# Refining a minibinder against sarcosine oxidase subunit gamma

The target is sarcosine oxidase subunit gamma from Acuticoccus sediminis.

Target sequence: MDEPVKTMSTTVEALPARARFSLRATEADAAAAGEALAVPLGATIGEIAVAGDRRSLRLGPDEWVVVAPLEDAAPMAGAFAASGIAGSLVEISNREVSFAVSGPAAEDLLAHGCPRDLSRMAPGRGARTVFDGLSVVLWHVEDGFEVDVWRSYAPFLEALLTAAQRELAVTV

Starting binder sequence: VRFFFDDDDFDDDEEFRAFLQEMEDMAESGSMNLDEFEYFFDYAIRKFHRNEEKRQQLMELYNAFLRR

Predicted complex (target, then binder):
């Protein structure tokens, strides 16, 4: 065997604060909105798009979430306001927190609480879904997954992720 | 008080039946792609996940769609 011991290691880590926006715009305005925010907006629901340190995820027909460095929040809000686009950009940086879930068994950990078939959520995809009854936004990024939750629910999500992590270790 | 009546349960059941019918209609007509289907599935699972019977019906619908 190439591996003498199969490990189910995972890491669950709270991420530092970032700028976050909820963007509501029509399909027709999406390209202009992305240009104003200096980040592409994906045309496919579930698509993550990236430009430098900024990224977007299309959550629905007229909704994207945008994440950027904290220092970018004010200039992004200003640029969108100046664009004249008939939509809404709402800063939600302080309303949500994120956890990174990484390691070889990260998908198996998240499958413990997420009803989606995560094998179909390739890197570069994401969704607004659930984890053990909590509403979350799930991102499959290059280094694993990120799970976003309202700040008031963050202790519950952390406990649920940790419990899933512990249960996964027992099945090794 | 409103929380002591079954109005939310009744509305949820009627809403759920309408949702399932619409999903089946769009799937049969070919007017919905996988990304759209998964969006609507995620919407429904977020709303109805605490009802085990509805959750199971949603999972059956999802798995049936994936087999197409």

Every structure and every change in binding described here comes from computation, not from measurement.

## Round 1: Position 41

With leucine in place of Phe41, this binder is predicted to grip the target worse. The phenylalanine, on the binder's second helix, rests against target Pro115 and Arg116. The variant has no reliable pose, so its contacts are unknown, but a flat ring may cover proline and arginine better than a smaller, branched side chain. Phe41 stays.

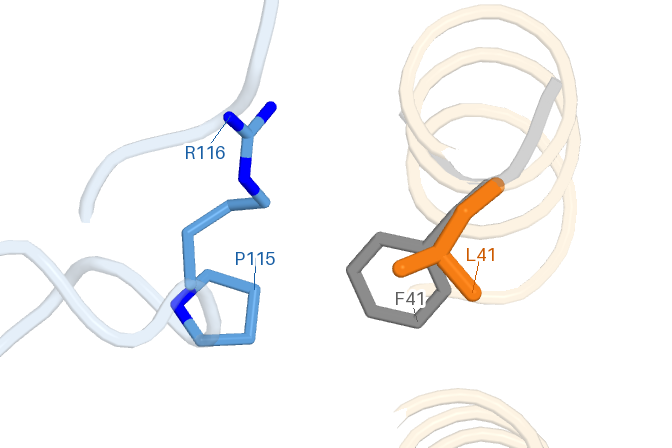
Leucine in place of Phe41 near target Pro115 and Arg116, with the old side chain gray, the new one orange and target residues blue. Each close-up shows one of several predicted models, with close polar atoms joined by dashes; only those that persist from model to model count as bonds in the text.

## Round 2: Position 34

For the variant with phenylalanine in place of Leu34, the predicted affinity holds steady. Either side chain lies against target Arg120 from the second helix, so the larger ring finds no new partner. The running best keeps leucine.

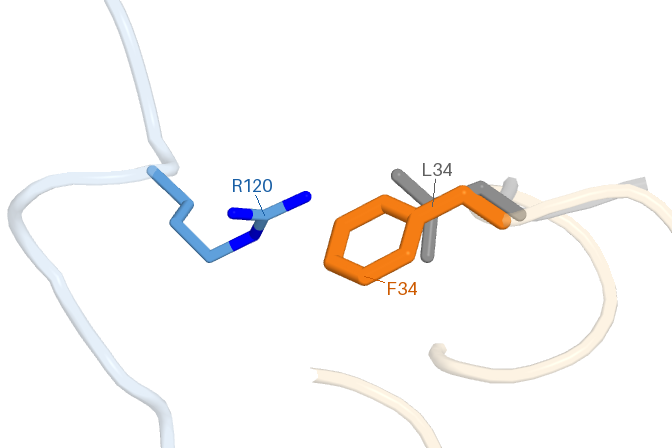
Phenylalanine in place of Leu34, beside target Arg120.

## Round 3: Position 42

With tyrosine in place of Asp42, the computed affinity sinks far below the running best. This second-helix aspartate forms a salt bridge with target Arg116, hydrogen-bonds to Thr129 and touches Arg128. The variant cannot be placed with confidence. Tyrosine removes the negative charge and adds considerable bulk, and either could upset such a closely coordinated site. Asp42 remains.

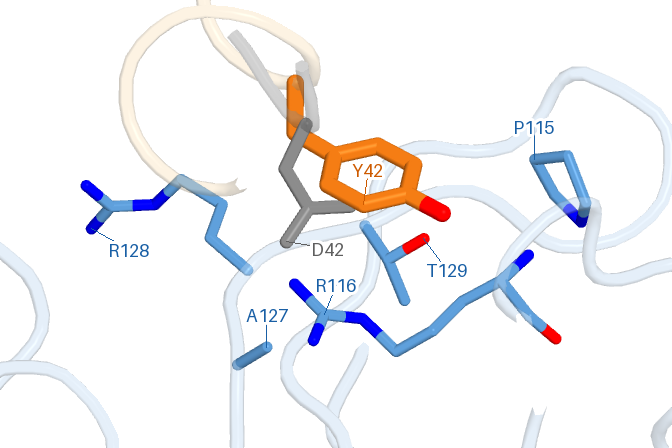
Tyrosine in place of Asp42, with target Pro115, Arg116, Arg128 and Thr129.

## Round 4: Positions 35 and 39

Phenylalanine in place of Asp35, together with alanine in place of Tyr39, is predicted to impair binding severely. From the second helix, Asp35 touches target Thr44 and pairs with Arg125, while Tyr39 covers the target's Ile45, Leu59, Gly60 and Pro61.

No dependable pose emerges. Phenylalanine cannot make a salt bridge and alanine is too small to cover that patch, but the share of each in the loss is unknown. Both replacements are dropped.

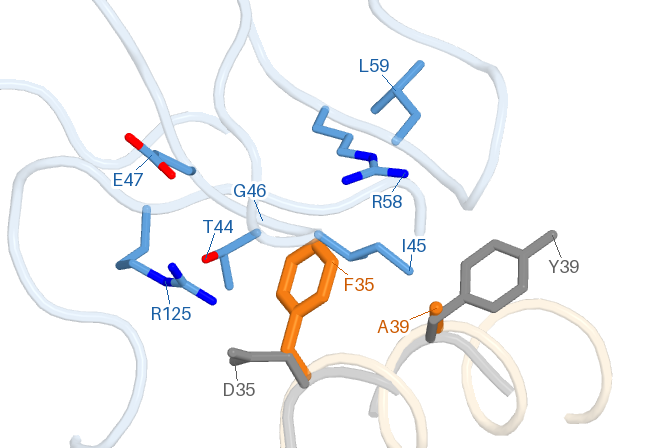
Phenylalanine in place of Asp35 and alanine in place of Tyr39, laid onto the earlier pose near target Thr44, Ile45, Leu59 and Arg125.

## Round 5: Position 45

With methionine in place of its own Ile45, the binder is expected to grip the target better. Both residues touch target Pro115 from the second helix, so the contacts alone do not explain the gain. Methionine is longer and more flexible, and may settle more closely against this nonpolar spot. The variant becomes the running best.

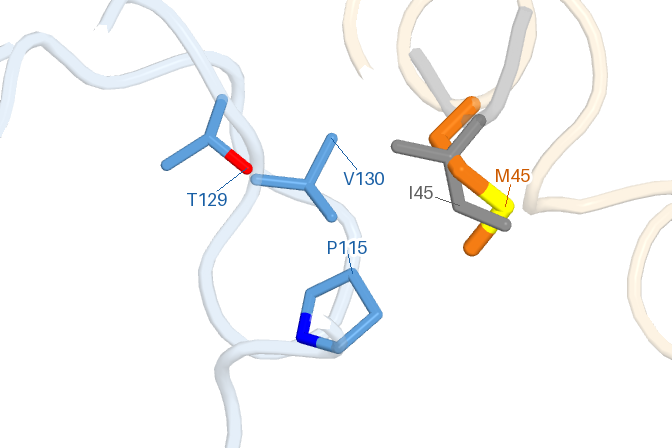
Methionine in place of Ile45, near target Pro115, Thr129 and Val130.

## Round 6: Positions 38 and 46

For the variant with asparagine in place of Glu38 and isoleucine in place of Arg46, the modelled affinity is about unchanged. Both positions lie on the second helix. Asn38 still touches target Arg116 but lacks the glutamate's salt bridge. Ile46 keeps contact with target Arg128, Thr129 and Val130, giving up a hydrogen bond to the Arg128 backbone while removing a positive charge close to that arginine.

Elsewhere, binder Asp35 gains contact with target Ile45, and binder Met59 loses contact with target Pro115. These changes may cancel, or each may matter little. The pair is not kept.

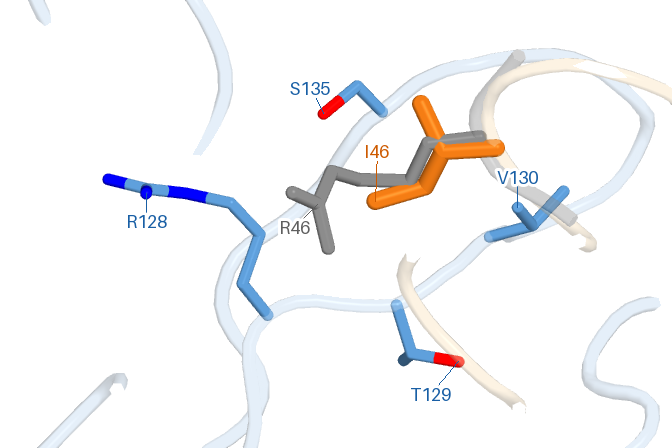
Isoleucine in place of Arg46, with target Arg128, Thr129, Val130 and Ser135.

## Round 7: Position 66

With isoleucine in place of Leu66, affinity is predicted to stay level with the running best. On the third helix, both isomers touch target Asp117 and Arg120, which suggests that this contact is indifferent to where the side chain branches. Leucine is retained.

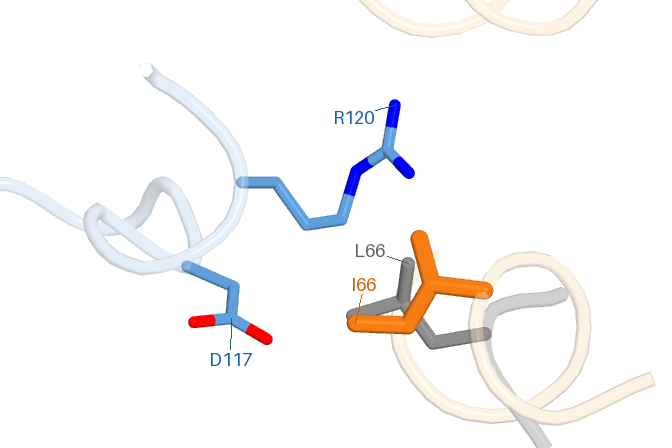
Isoleucine in place of Leu66, beside target Asp117 and Arg120.

## Round 8: Positions 38 and 42

Asparagine in place of Glu38, combined with glutamate in place of Asp42, greatly impairs predicted binding. Both original acids form salt bridges with target Arg116, and the variant has no trustworthy pose.

Asn38 was tolerated in the round 6 pair, so suspicion falls on the longer acid at 42, or on disturbing both partners of that arginine at once. The running best is unchanged.

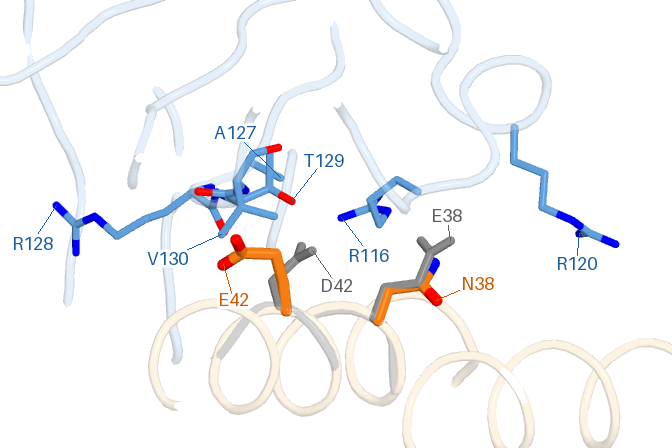
Asparagine in place of Glu38 and glutamate in place of Asp42, laid onto the earlier pose near target Arg116, Arg120, Arg128 and Thr129.

## Round 9: Position 49

With tryptophan in place of His49, the modelled binder grips the target better. The histidine, in the loop after the second helix, touches target Gly133 and hydrogen-bonds to its backbone. Tryptophan loses that bond but spreads across target Val130, Asp132 and Gly133, while binder Arg46 gains contact with target Ser135.

Glycine leaves the backbone exposed for a flat ring to lie against, and the broader coverage plausibly outweighs the lost bond. Trp49 joins Met45 in the running best.

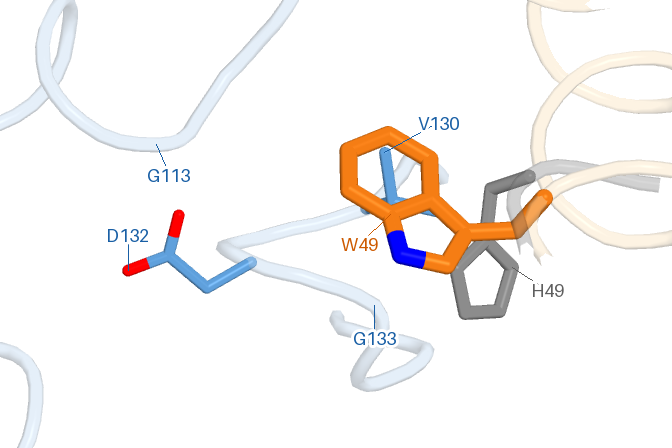
Tryptophan in place of His49, with target Gly113, Val130, Asp132 and Gly133.

## Round 10: Positions 34 and 38

For the variant with glutamate in place of Leu34 and asparagine in place of Glu38, the predicted affinity improves. Where leucine simply leans on target Arg120, Glu34 forms a salt bridge with it. Asn38 stays against target Arg116 but gives up the glutamate's bridges to both arginines.

In effect, the negative charge moves one helical turn. That may serve Arg120 better while binder Asp42 continues to pair with Arg116, though neither replacement is tested alone. Both are carried forward.

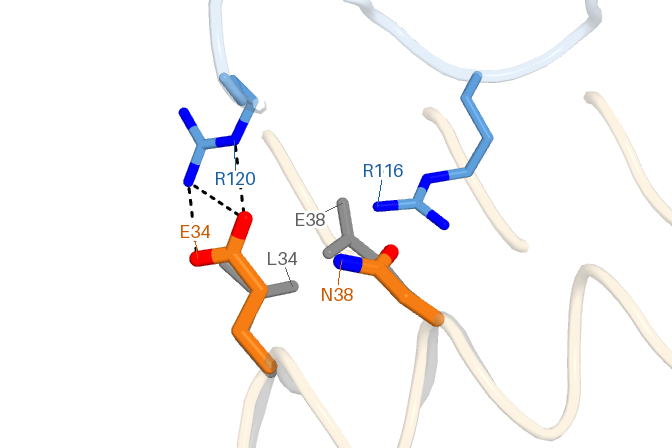
Glutamate in place of Leu34 and asparagine in place of Glu38, beside target Arg116 and Arg120.

## Round 11: Position 41

With glutamine in place of Phe41, the computed affinity falls below the running best. The phenylalanine's contacts with target Pro115 and Arg116 disappear, and glutamine finds no lasting partner. Since nonpolar leucine also fares worse here, the size and flatness of the ring seem to matter beyond hydrophobicity alone. Phe41 is kept.

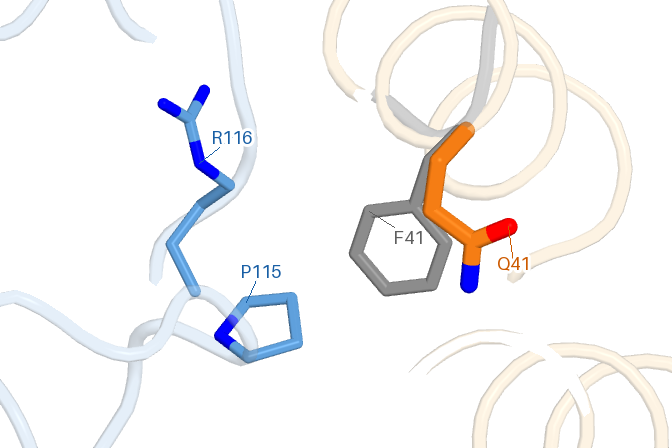
Glutamine in place of Phe41, near target Pro115 and Arg116.

## Round 12: Position 42

Glutamate in place of Asp42 is expected to impair binding. It preserves the salt bridge to target Arg116 and the hydrogen bond to Thr129, but no longer touches Arg128. With the charge unchanged, the extra methylene group is the likely problem: this site seems to fit a short acid. That agrees with rounds 3 and 8, and aspartate stays.

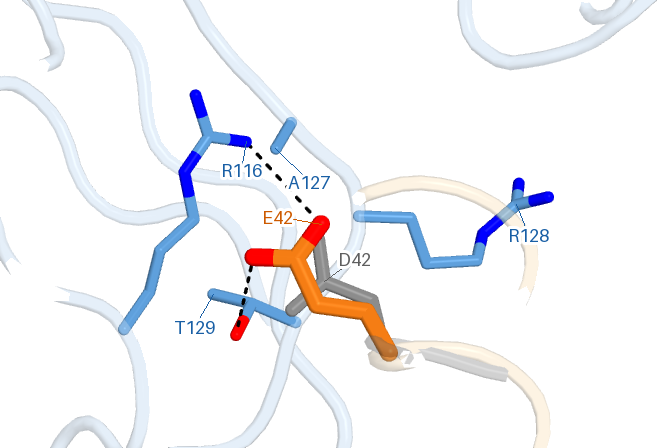
Glutamate in place of Asp42, with target Arg116, Ala127, Arg128 and Thr129.

## Round 13: Position 67

With alanine in place of Arg67, the binder's predicted grip is about the same. Neither residue makes a persistent target contact from the end of the third helix. Binder Arg46 no longer sits close to the like charge of target Arg128, with no evident benefit. The replacement is set aside.

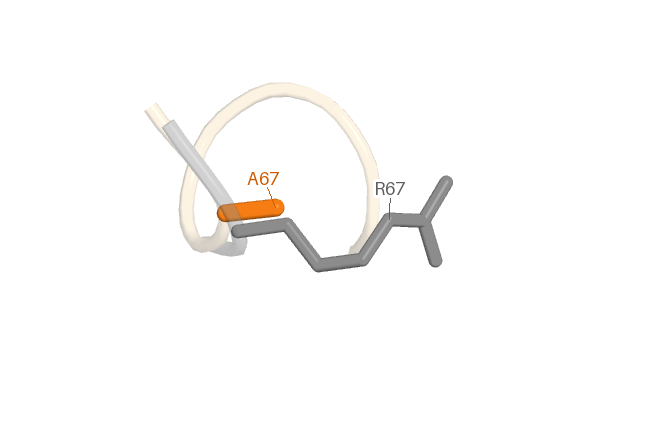
Alanine in place of Arg67, with no target residue near enough to draw.

## Round 14: Position 46

For the variant with isoleucine in place of Arg46, now on its own, the computed affinity holds steady. Isoleucine still meets target Arg128, Thr129 and Val130, losing the Ser135 contact along with the unfavorable pairing of positive charges. Any repulsion may be mild, or its relief may be offset by the lost contact. Arg46 remains.

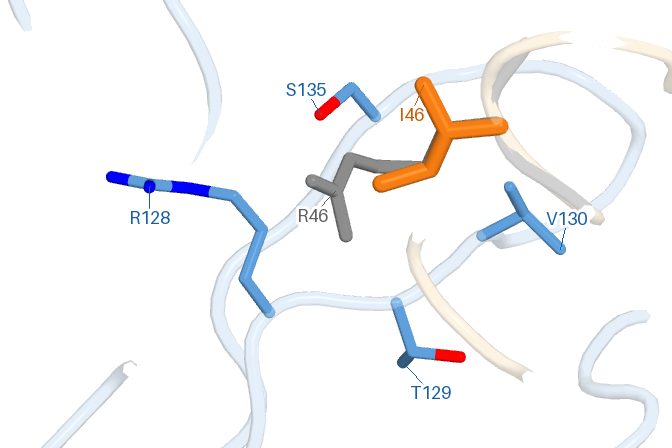
Isoleucine in place of Arg46, beside target Arg128, Thr129, Val130 and Ser135.

## Round 15: Position 2

With proline in place of Arg2, the modelled affinity stays level with the running best. Neither residue engages the target from this loop at the binder's N-terminus, where proline's rigid backbone presumably disturbs little. The replacement is not adopted.

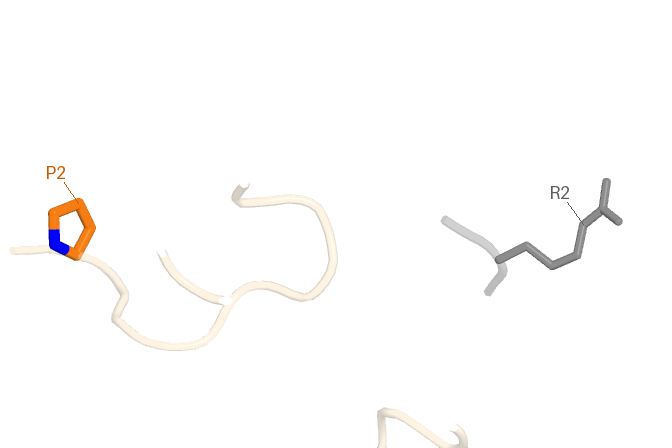
Proline in place of Arg2, with the old binder laid onto the new pose and no target residue close enough to show.

## Round 16: Position 28

Valine in place of Glu28 makes essentially no difference to predicted binding. This first-helix position has no stable contact with the target before or after, so trading a charge for a nonpolar group leaves the interface as it is. Glutamate stays.

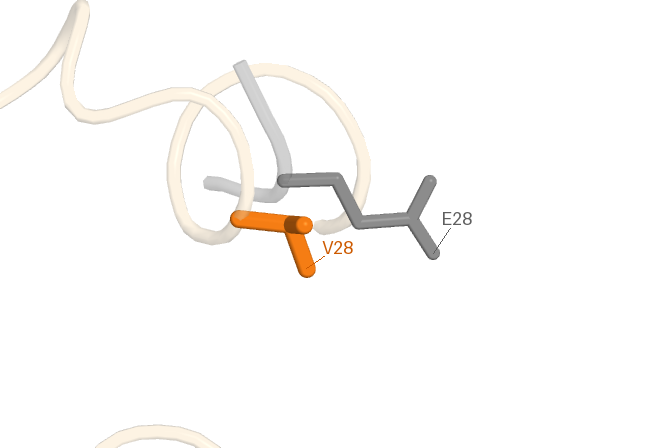
Valine in place of Glu28, too far from the target for any of its residues to appear.

## Round 17: Position 46

With leucine in place of Arg46, this binder is expected to grip the target about as well as before. Leucine touches target Thr129, Val130 and Ser135 but leaves Arg128 altogether. Like isoleucine, it appears to stand in adequately for the nonpolar stem of arginine. The running best does not change.

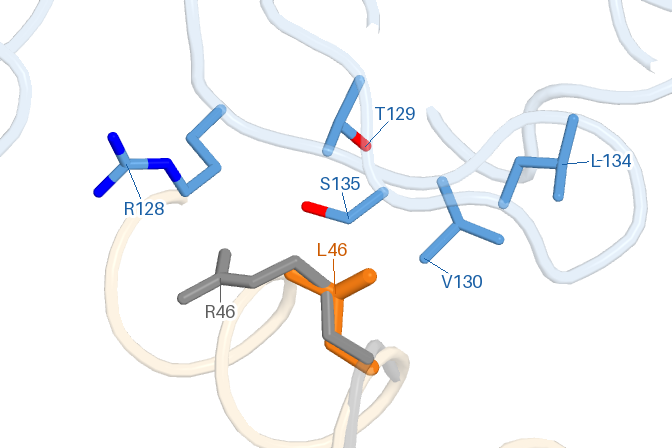
Leucine in place of Arg46, with target Arg128, Thr129, Val130, Leu134 and Ser135.

## Round 18: Positions 33 and 46

For the variant with threonine in place of Asn33 and isoleucine in place of Arg46, the predicted affinity again holds steady. Position 33, in the loop before the second helix, has no regular target partner with either residue. Ile46 repeats its round 14 contacts with target Arg128, Thr129 and Val130, so threonine seems to add nothing. Neither replacement is kept.

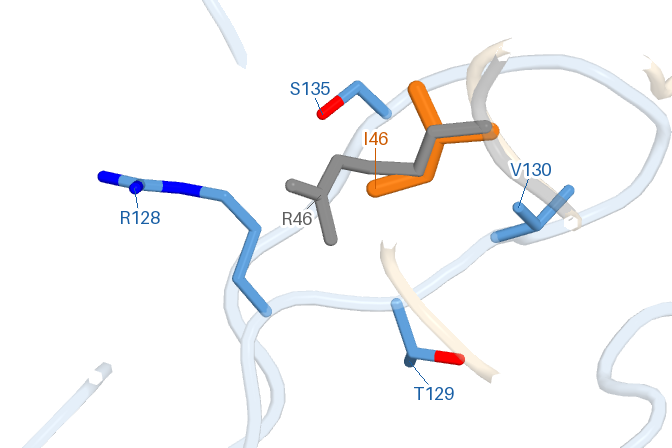
Isoleucine in place of Arg46, near target Arg128, Thr129, Val130 and Ser135.

## Round 19: Position 46

With glutamine in place of Arg46, the computed affinity remains level with the running best. Glutamine removes the positive charge, stays against target Arg128, Thr129 and Val130, and hydrogen-bonds to Ser135. Charged, nonpolar and neutral polar residues all fare alike here, suggesting a tolerant position where a new hydrogen bond buys little. Arg46 is retained.

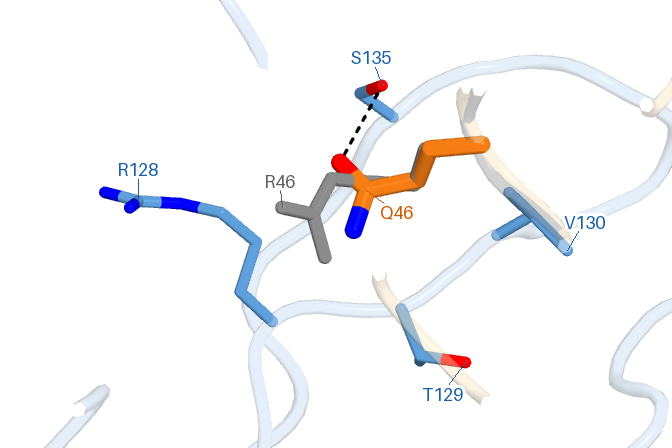
Glutamine in place of Arg46, beside target Arg128, Thr129, Val130 and Ser135.

## What this target wants from a binder

The best design overall comes from round 10 and carries Glu34, Asn38, Met45 and Trp49. It is predicted to bind far better than the starting binder, and its interface is modelled with confidence.

Final binder sequence: VRFFFDDDDFDDDEEFRAFLQEMEDMAESGSMNEDEFNYFFDYAMRKFWRNEEKRQQLMELYNAFLRR

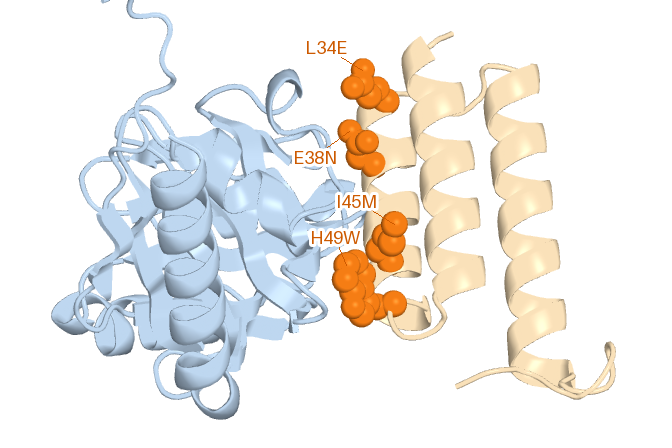
The final complex, with the target pale blue, the binder pale orange and the side chains that differ from the start shown as orange spheres.

The predictions favor a second helix that offers well-placed acids to the target's arginines: Asp42 to Arg116, Asp35 to Arg125 and Glu34 to Arg120. The evidence is clearest at 42, where the short aspartate is preferred. Glu34 is supported only in company with Asn38, and Asp35 only jointly with Tyr39, which covers the target's patch of Ile45, Leu59, Gly60 and Pro61.

Alongside those charges, the predictions favor broad or adaptable nonpolar side chains: phenylalanine at 41 against target Pro115 and Arg116, methionine at 45 against Pro115 and, in the final complex, Val130, and tryptophan at 49 across Val130, Asp132 and Gly133. On the third helix, binder Tyr62 hydrogen-bonds to the backbone of target Asp117, though its importance is untested.

Binder positions 46 and 66 accept the alternatives tried, and replacements away from the interface bring no predicted gain. The changes to avoid, by these predictions, are removing the ring at 41, lengthening or enlarging the residue at 42, and giving up Asp35 and Tyr39 together.